User: A tyrosine on one of the target's loops stands out at this site, beside strands bearing tryptophan and methionine. The target is a DUF3221 domain-containing protein from Bacillaceae, and the binder is an antibody Fv.

Target: MKKYLIFSFILFFLLPTGCSVKGEYDIKGTVMEVESSSILVEDEKLGLIWLSLPDGTDGRDFEKGQSVTVWTDGKVRESYPLQGTALNIEIIK

Starting binder: VH: QVQLQQSGPRLVRPSQTLSLTCAISGDSSSSSAALQSWIRQSPSRGLEWLGRTVSFSSENNKYAVSVESRITVNPDTSRNQFTLQLNSVTPEDTALYYCARVLFLSRDGPPQEYWGQGTLVTVSS VL: QSALTQPASVSGSPGQSITISCTGTSSDVGGYLRVHWYQQHPDKAPKVLLYEASERPSGVSSRFSGSKSGNTASLTISGLQAEDQADYHCQSYLDNNKYVFGGGTKLTVL

Predicted complex (target, then binder):
């Protein structure tokens, strides 16, 4: 029985290119505002940040009050609110 | 033109709840990313940021540590206003109270900030 | 949480330049560009003078400039005028979505 778990776990590690393994998210927070090409998220540490969305993602598919995790390109513009770029977004809930 | 109009009592007795209202005119409160804040001012402490809500949502309120056990900021979308409640007041809560609203109308534009006229609240027996 | 440190008062003569400091910690002024300056005339609400440490809103004179280095933000007023006599407050973003003000500085134009 544990052989199959080990095999699956090993197979999961043998695909380390991001297809099977997610890195730690950069932002976790609540959607505060939506636009067609961006969303405003309140991160517990950073505060308010506008996130531009990847091509093919429509901000209007999100709703105020949703919890999300966001992976970014690691670049944050120091503005009021902050600004960044989302590479991937997952709705928690 | 956005305007903030404050209302509420000017005298509150110790141990009671201070309640103030900030009414917004000239702006659609539900269509823009914004902060709604309360600030107070006294000669001994200067300006003190008390807390705020974001885009008329009460679930993301943040409060200054000094008051966080006693304060609530409540949005009211239907009346286009937000309120401050400060429980268990003492004479040290005597101050000039301001509401403020910051609008983020564009990612690349300057924030627009508006302040109410101020309400002097005295906490005294 | 402690107020940001500002000098209690500063004075200057018309035409001179003055600088008002605002010192915090790495958790506020040192950590964020979201440092703002407010001008407050007697019996009036504060009005934003600078945002993001150095950016001027429309309608604010270029005589007002700001900078930030380490844990200290600075407001400089050049070409001092009588109407610059007011209180000046700094405000910084603080970790965990909070804000903190400085103690305020009274500017007297002699």
């Amino acid at each position: 029985m544990k052989k199959y778990l080990i095999f699956s776990f090993i197979l999961f590690f043998l695909l380390p290119t991001g297809c099977s393994v997610k890195g730690e998210y950069d932002i976790k927070g609540t959607v505060m505002e939506v636009e067609s090409s961006s969303i405003l998220v309140e991160d517990e540490k950073l505060g308010l940040i506008w996130l531009s969305l990847p091509d093919g993602t429509d901000g209007r598919d999100f709703e105020k009050g949703q919890s999300v995790t966001v992976w970014t390109d690691g670049k944050v513009r120091e503005s009021y609110p902050l600004q960044g770029t989302a590479l991937n977004i997952e709705i928690i809930k | 033109q956005v305007q903030l109009q404050q209302s509420g009592p000017r005298l509150v007795r110790p141990s009671q709840t201070l309640s103030l209202t900030c009414a917004i005119s000239g702006d659609s409160s539900s269509s823009s990313a914004a902060l709604q804040s309360w600030i107070r001012q006294s000669p001994s402490r200067g300006l003190e940021w008390l807390g705020r809500t974001v885009s008329f949502s009460s679930e993301n309120n943040k409060y200054a540590v000094s008051v966080e056990s006693r304060i609530t900021v409540n949005p009211d979308t239907s009346r286009n206003q937000f309120t401050l409640q400060l429980n268990s007041v003492t004479p040290e809560d005597t101050a000039l109270y301001y509401c403020a609203r910051v609008l983020f109308l564009s990612r690349d534009g300057p924030p627009q900030e508006y302040w109410g006229q101020g309400t002097l609240v005295t906490v005294s027996s | 949480q402690s107020a940001l440190t500002q000098p209690a008062s500063v004075s200057g003569s018309p035409g001179q330049s003055i600088t008002i400091s605002c010192t915090g910690t790495s958790s506020d002024v040192g950590g964020y560009l979201r440092v703002h300056w407010y001008q407050q005339h007697p019996d009036k609400a504060p009005k934003v003078l600078l945002y993001e440490a150095s950016e001027r809103p429309s309608g604010v004179s270029s005589r007002f400039s700001g900078s930030k280095s380490g844990n200290t933000a600075s407001l400089t007023i050049s070409g001092l005028q009588a109407e610059d006599q007011a209180d000046y407050h700094c405000q910084s973003y603080l970790d965990n979505n909070k804000y903190v003000f400085g103690g305020g500085t009274k500017l007297t134009v002699l």

Advisor: That tyrosine is Y80. Target residues have no prefix, H: and L: mark the binder's heavy and light chains, and numbering is sequential along each. All structures here are models, and every effect on binding is predicted from them rather than measured. Each mutant is built on and compared with the incumbent, the best design so far.

User: What do H:F104V and H:R107L do in CDR-H3?

Advisor: H:F104 lies against L48, Y80 and P81, while H:R107 rests on W50 and makes a backbone hydrogen bond to Q83. The mutant ranks about level with the start, which stays the incumbent. The pose shifts, valine keeps P81, and leucine only grazes Q83. New backbone bonds to W50 may offset the lost packing.

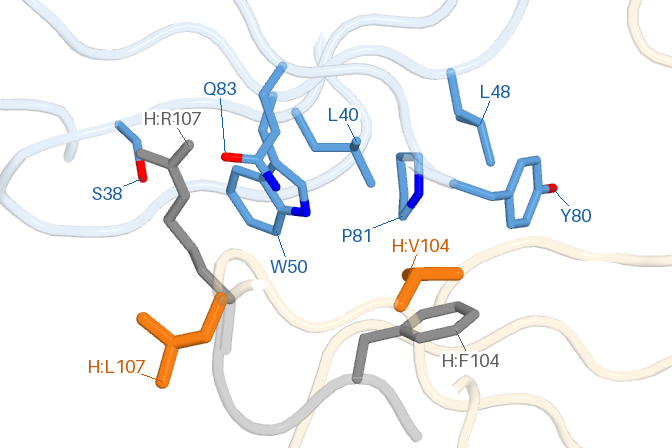
H:F104V and H:R107L near W50, Y80, P81 and Q83, with old side chains gray, new ones orange and target residues blue. These views use one predicted model apiece and draw its polar contacts as dashes; the text follows the consensus of the predictions, so the two can differ.

User: And H:R52Q with L:N97T?

Advisor: Both original residues meet E42: H:R52 in CDR-H2 by a salt bridge, L:N97 in CDR-L3 by packing. Binding is about as likely as before, by the model. Both contacts vanish, but a shifted pose brings H:V54 against E42 and H:A33 against M32, perhaps compensating.

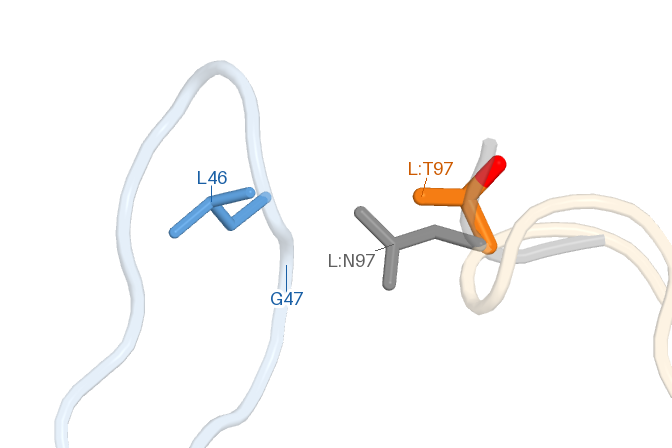
L:N97T beside L46 and G47, with the old binder overlaid on the new pose.

User: How about H:S32N and H:P111L?

Advisor: H:S32 in CDR-H1 brushes E33, and H:P111 in CDR-H3 sits against Y80. The ranking hardly moves. Asparagine makes no lasting contact and leucine still meets Y80, so either nonpolar side chain seems adequate there.

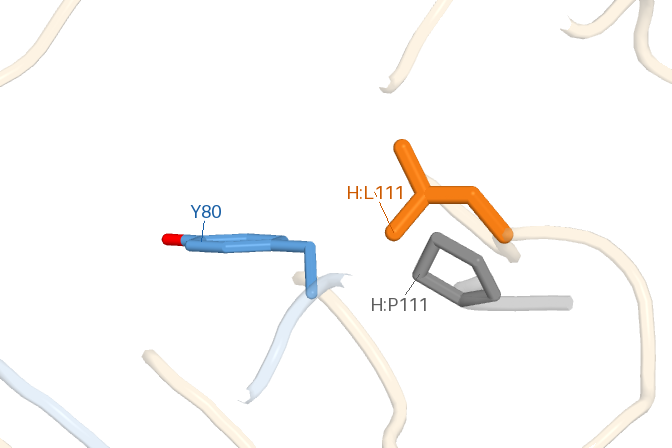
H:P111L next to Y80.

User: What happens with H:A33Y and H:S57A?

Advisor: H:A33 in CDR-H1 touches E33, while H:S57 in CDR-H2 has no stable contact. This pair ranks worse. Tyrosine reaches M32, L40 and L48 instead of E33. Its bulk may fit poorly, though the added contacts do not explain the decline.

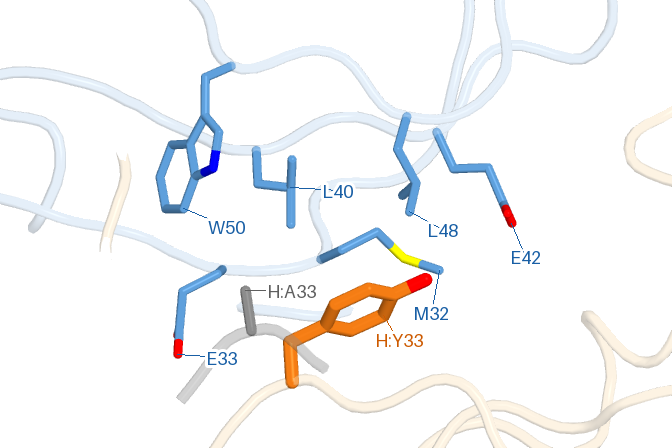
H:A33Y among M32, E33, L40 and L48.

User: And H:S29N with H:L105P?

Advisor: Neither H:S29 in CDR-H1 nor H:L105 in CDR-H3 holds onto the target. The mutations are predicted to stabilize the complex, and both enter the incumbent. The new residues also lack steady contacts, but H:E59 now meets G65 and H:N60 hydrogen-bonds to E42. The effect looks indirect, possibly because proline restricts the loop's shape, although neither mutation is tested alone.

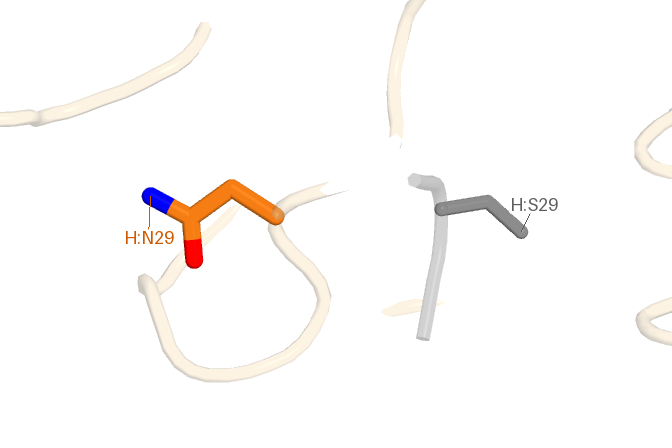
H:S29N, with the old binder overlaid on the new pose and no target residue close enough to draw.

User: What about L:Y32N and L:L33M in CDR-L1?

Advisor: L:Y32 spans L46, E78 and L82, and L:L33 leans on E78. The mutant is less likely to bind, by the model. Methionine keeps E78 and adds a backbone bond to it, but asparagine merely skims that residue. Losing the ring's contact with the target leucines is a plausible cost.

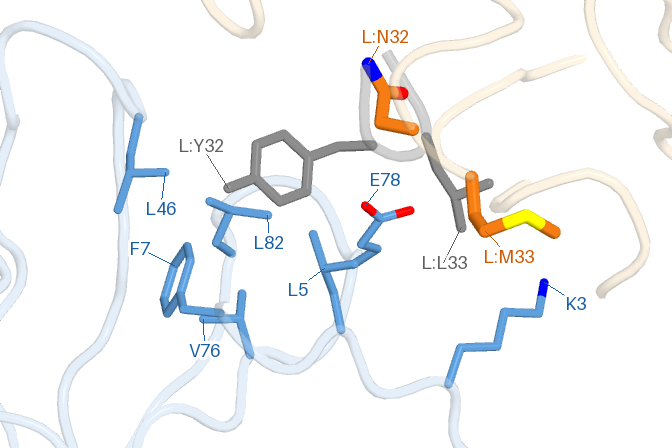
L:Y32N and L:L33M near L46, V76, E78 and L82.

User: How does H:N60R fare with L:Y32I?

Advisor: H:N60 in CDR-H2 touches M32 and bonds to E42, while L:Y32 covers L46, E78 and L82. Predicted stability is essentially unchanged. In a shifted pose, isoleucine loses the tyrosine's contacts, while arginine forms salt bridges with E42 and E44. Pairing with that acidic patch may balance the loss.

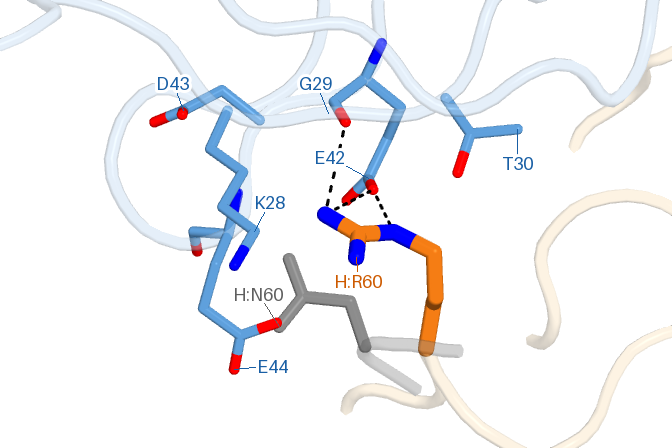
H:N60R near E42, D43 and E44, with the old binder superimposed on the new pose.

User: And L:Y32T with L:E55L?

Advisor: L:Y32 has those same contacts, and L:E55 in CDR-L2 has no consistent partner. The pair is predicted to destabilize the complex. Threonine hydrogen-bonds to E78 but gives up L46 and L82, and the new leucine finds no partner. A polar bond seems a poor substitute for broad aromatic packing.

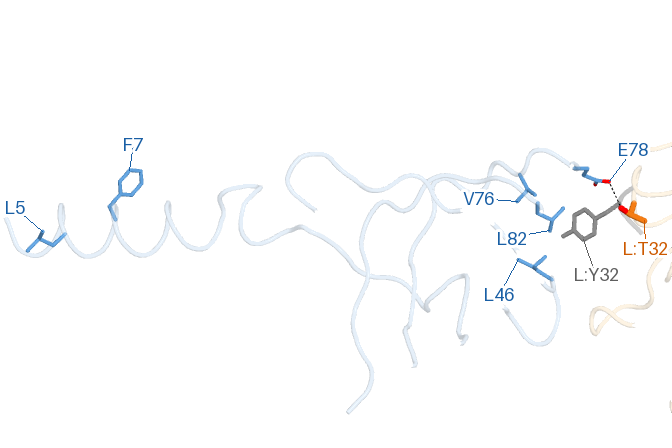
L:Y32T with L46, V76, E78 and L82.

User: What do H:R52T and L:Y99V do?

Advisor: H:R52 pairs with E42, and L:Y99 in CDR-L3 both lies against Y80 and hydrogen-bonds to it. The mutant ranks worse than the incumbent. Neither smaller residue engages the target, and the pose shifts. Since the mutant containing H:R52Q tolerates losing the salt bridge, the loss at Y80 may matter more, or the two may compound.

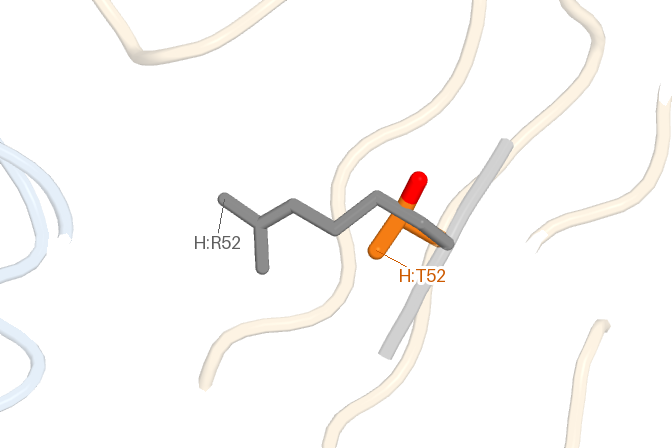
H:R52T, with the old binder overlaid on the new pose and no target residue within drawing range.

User: How about H:D108S and L:N96D?

Advisor: H:D108 in CDR-H3 forms a salt bridge with R77 and a hydrogen bond with Q83, while L:N96 in CDR-L3 grazes E44. By the model, binding becomes less likely. Serine holds neither partner, L:D96 stays marginal, and H:N60 loses its bond to E42. The missing charge pair is a likely contributor.

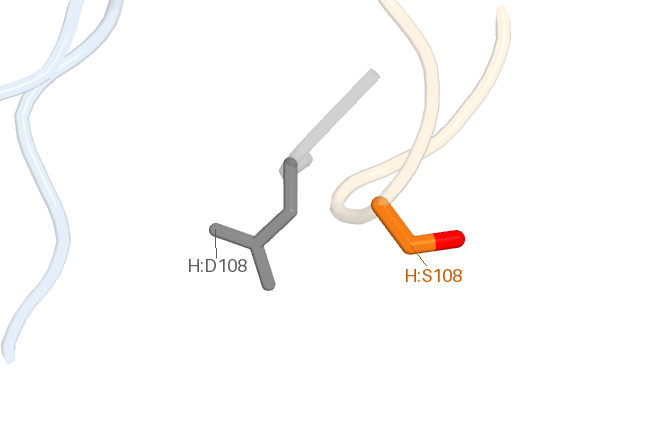
H:D108S, with the old binder superimposed on the new pose and no target residue near enough to show.

User: What if H:D108S comes with H:S31N?

Advisor: H:D108 again starts with R77 and Q83, and H:S31 in CDR-H1 brushes E33. This combination also ranks worse. H:N31 still only brushes E33, and H:S108 scarcely reaches Q83. Two declines sharing H:D108S suggest that the aspartate helps in this pose.

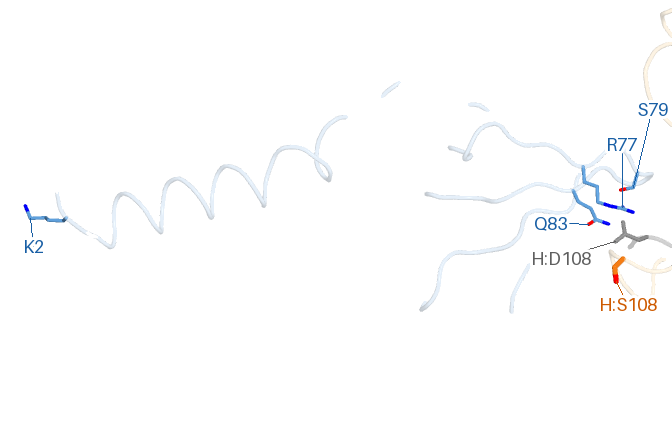
H:D108S near R77, S79 and Q83.

User: And L:P57A with L:Y93R?

Advisor: L:P57 in CDR-L2 has no steady partner, and L:Y93 in CDR-L3 rests on Y80. The mutant ranks far better and becomes the incumbent. The pose shifts, with arginine lying against G47 and hydrogen-bonding to the backbone of E44, K45 and L46. H:S31 gains a backbone bond to K64, H:A33 gains one to E33, and H:F56 meets M32, while H:N60 lets go of M32 and E42. Arginine's branched tip suits a run of backbone carbonyls, making it the likelier cause, although the noncontacting alanine could contribute.

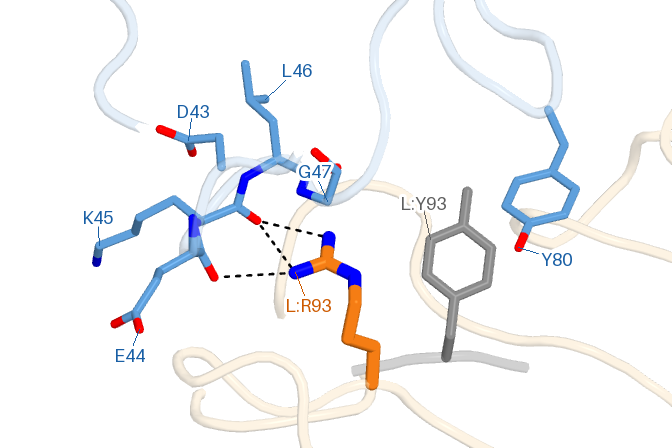
L:Y93R with E44, K45, L46, G47 and Y80.

User: What about H:R107P and L:D95K?

Advisor: H:R107 now makes backbone bonds to E35 and Q83, packs against W50 and Q83, and hydrogen-bonds to S52. L:D95 in CDR-L3 skims E44 and K45. The ranking is about the same, so the incumbent stays. Proline rests on E35 and W50 and keeps the backbone bond to Q83, suggesting that positive charge is dispensable there.

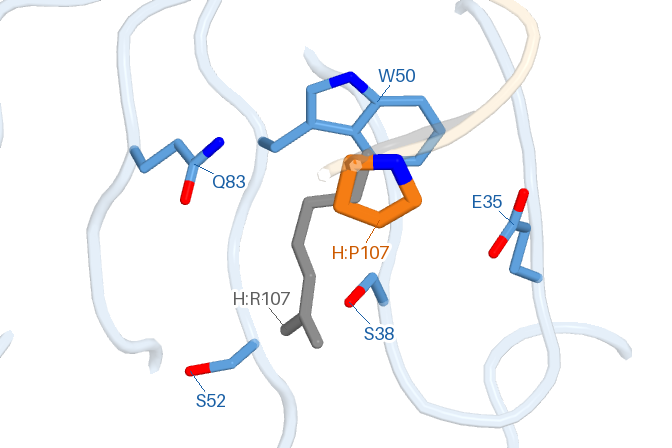
H:R107P among E35, W50, S52 and Q83.

User: How do H:R52I and L:R93K fare?

Advisor: H:R52 bridges to E42, and L:R93 holds the backbone from E44 to L46. This mutant is far less likely to bind, by the model. It adopts a different pose, with isoleucine disengaged and lysine bonding to the backbone of E78 and S79. Lysine keeps the charge but may not reproduce arginine's bonding geometry, though its effect cannot be separated from the lost salt bridge.

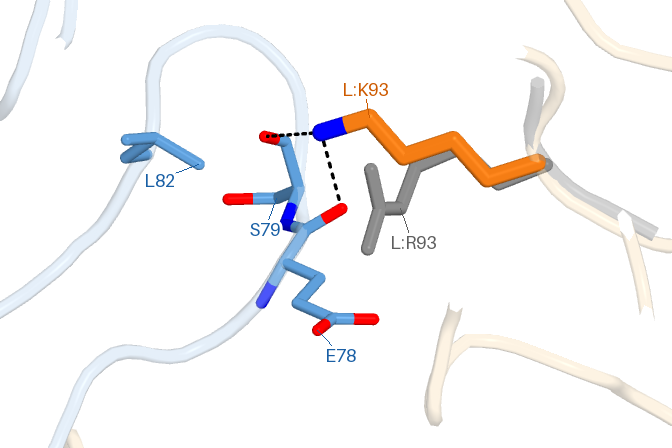
L:R93K near E78, S79 and L82, with the old binder overlaid on the new pose.

User: And H:S31T with H:F56M?

Advisor: H:S31 has a backbone bond to K64, and H:F56 in CDR-H2 covers M32, K64 and G65. Together the mutations are predicted to destabilize the complex. Threonine only grazes E33 and K64, and methionine makes no lasting contact. A flat ring may fit this surface better than a flexible chain.

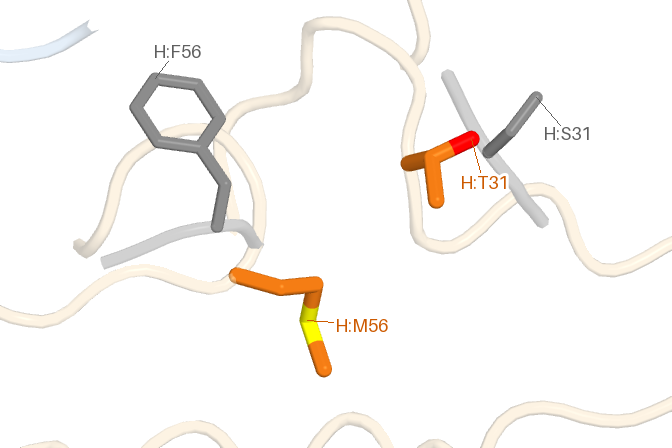
H:F56M and H:S31T, with the old binder overlaid on the new pose and no target residue close enough to draw.

User: What happens with H:G109I and L:N96D?

Advisor: H:G109 in CDR-H3 has no stable contact, and L:N96 just reaches E44. The mutant is more likely to bind, by the model, and both mutations carry forward. Their own contacts hardly change. Elsewhere H:P111 gains P81 and L:N97 gains E44, while L:H36 leaves Y80 and backbone bonds from H:R107 to Q83 and L:R93 to E44 disappear. These exchanges offer no clear explanation, though replacing glycine may stiffen the loop.

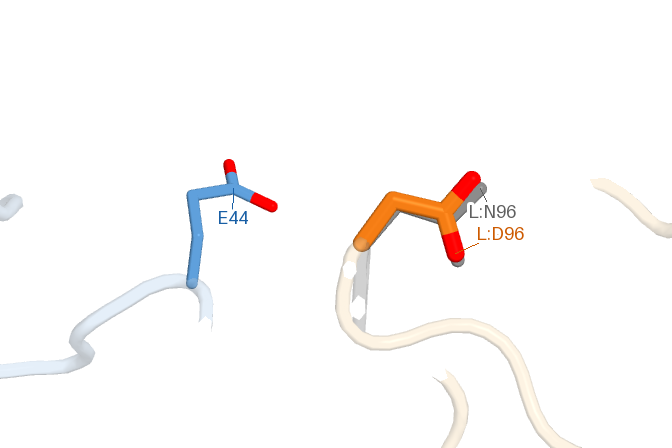
L:N96D beside E44.

User: How about H:F56I and H:S106R?

Advisor: H:F56 still covers M32, K64 and G65, while H:S106 in CDR-H3 lightly touches E35 and W50. The result ranks worse. Isoleucine keeps only K64, and arginine stays as peripheral as serine. As with methionine, the lost ring coverage is the probable cost.

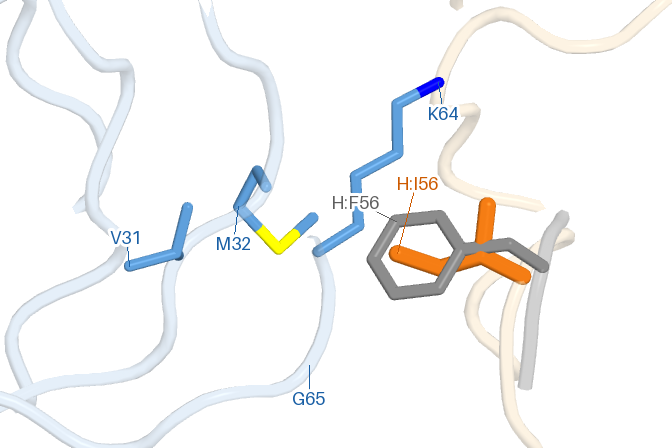
H:F56I near V31, M32, K64 and G65.

User: Which design is best overall?

Advisor: It carries H:S29N, H:L105P, H:G109I, L:P57A, L:Y93R and L:N96D. It ranks far better than the start, and its interface is confidently predicted.

Final binder: VH: QVQLQQSGPRLVRPSQTLSLTCAISGDSNSSSAALQSWIRQSPSRGLEWLGRTVSFSSENNKYAVSVESRITVNPDTSRNQFTLQLNSVTPEDTALYYCARVLFPSRDIPPQEYWGQGTLVTVSS VL: QSALTQPASVSGSPGQSITISCTGTSSDVGGYLRVHWYQQHPDKAPKVLLYEASERASGVSSRFSGSKSGNTASLTISGLQAEDQADYHCQSRLDDNKYVFGGGTKLTVL

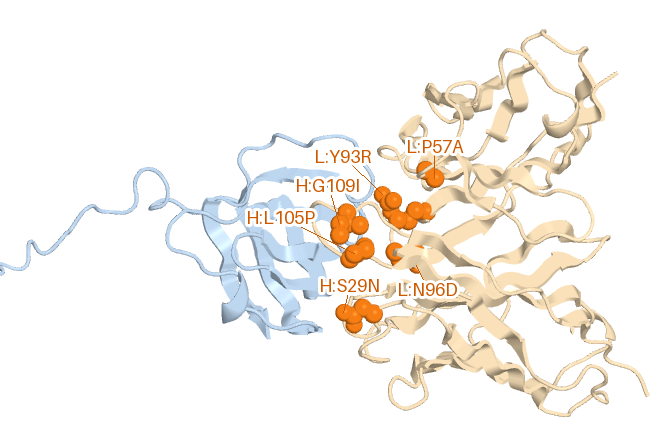
The whole final complex, with the target pale blue, the binder pale orange and side chains that differ from the start as orange spheres.

User: What does this target want from a binder?

Advisor: The predictions favor arginine at L:93 to bond with the backbone of K45 and L46, alongside positive partners for the nearby acids: H:R52 for E42 and H:K62 for E44. They also favor aromatic coverage, with H:F56 over M32, K64 and G65, and L:Y32 over L46, V76, E78 and L82. In the best model, H:F104, H:P111, L:Y51 and L:E52 surround Y80, although H:104 and H:111, like H:107, accept the nonpolar replacements tried in earlier incumbents.

Proline at H:105 and isoleucine at H:109 accompany predicted gains, possibly through loop shape. Aspartate at H:108 appears useful when the pose lets it reach R77. The predictions discourage a bulky tyrosine at H:33, removing the rings at H:56 or L:32 without compensation, and replacing H:R52 together with L:R93 or L:Y99. Because the mutations come in pairs, each single-position preference remains an inference.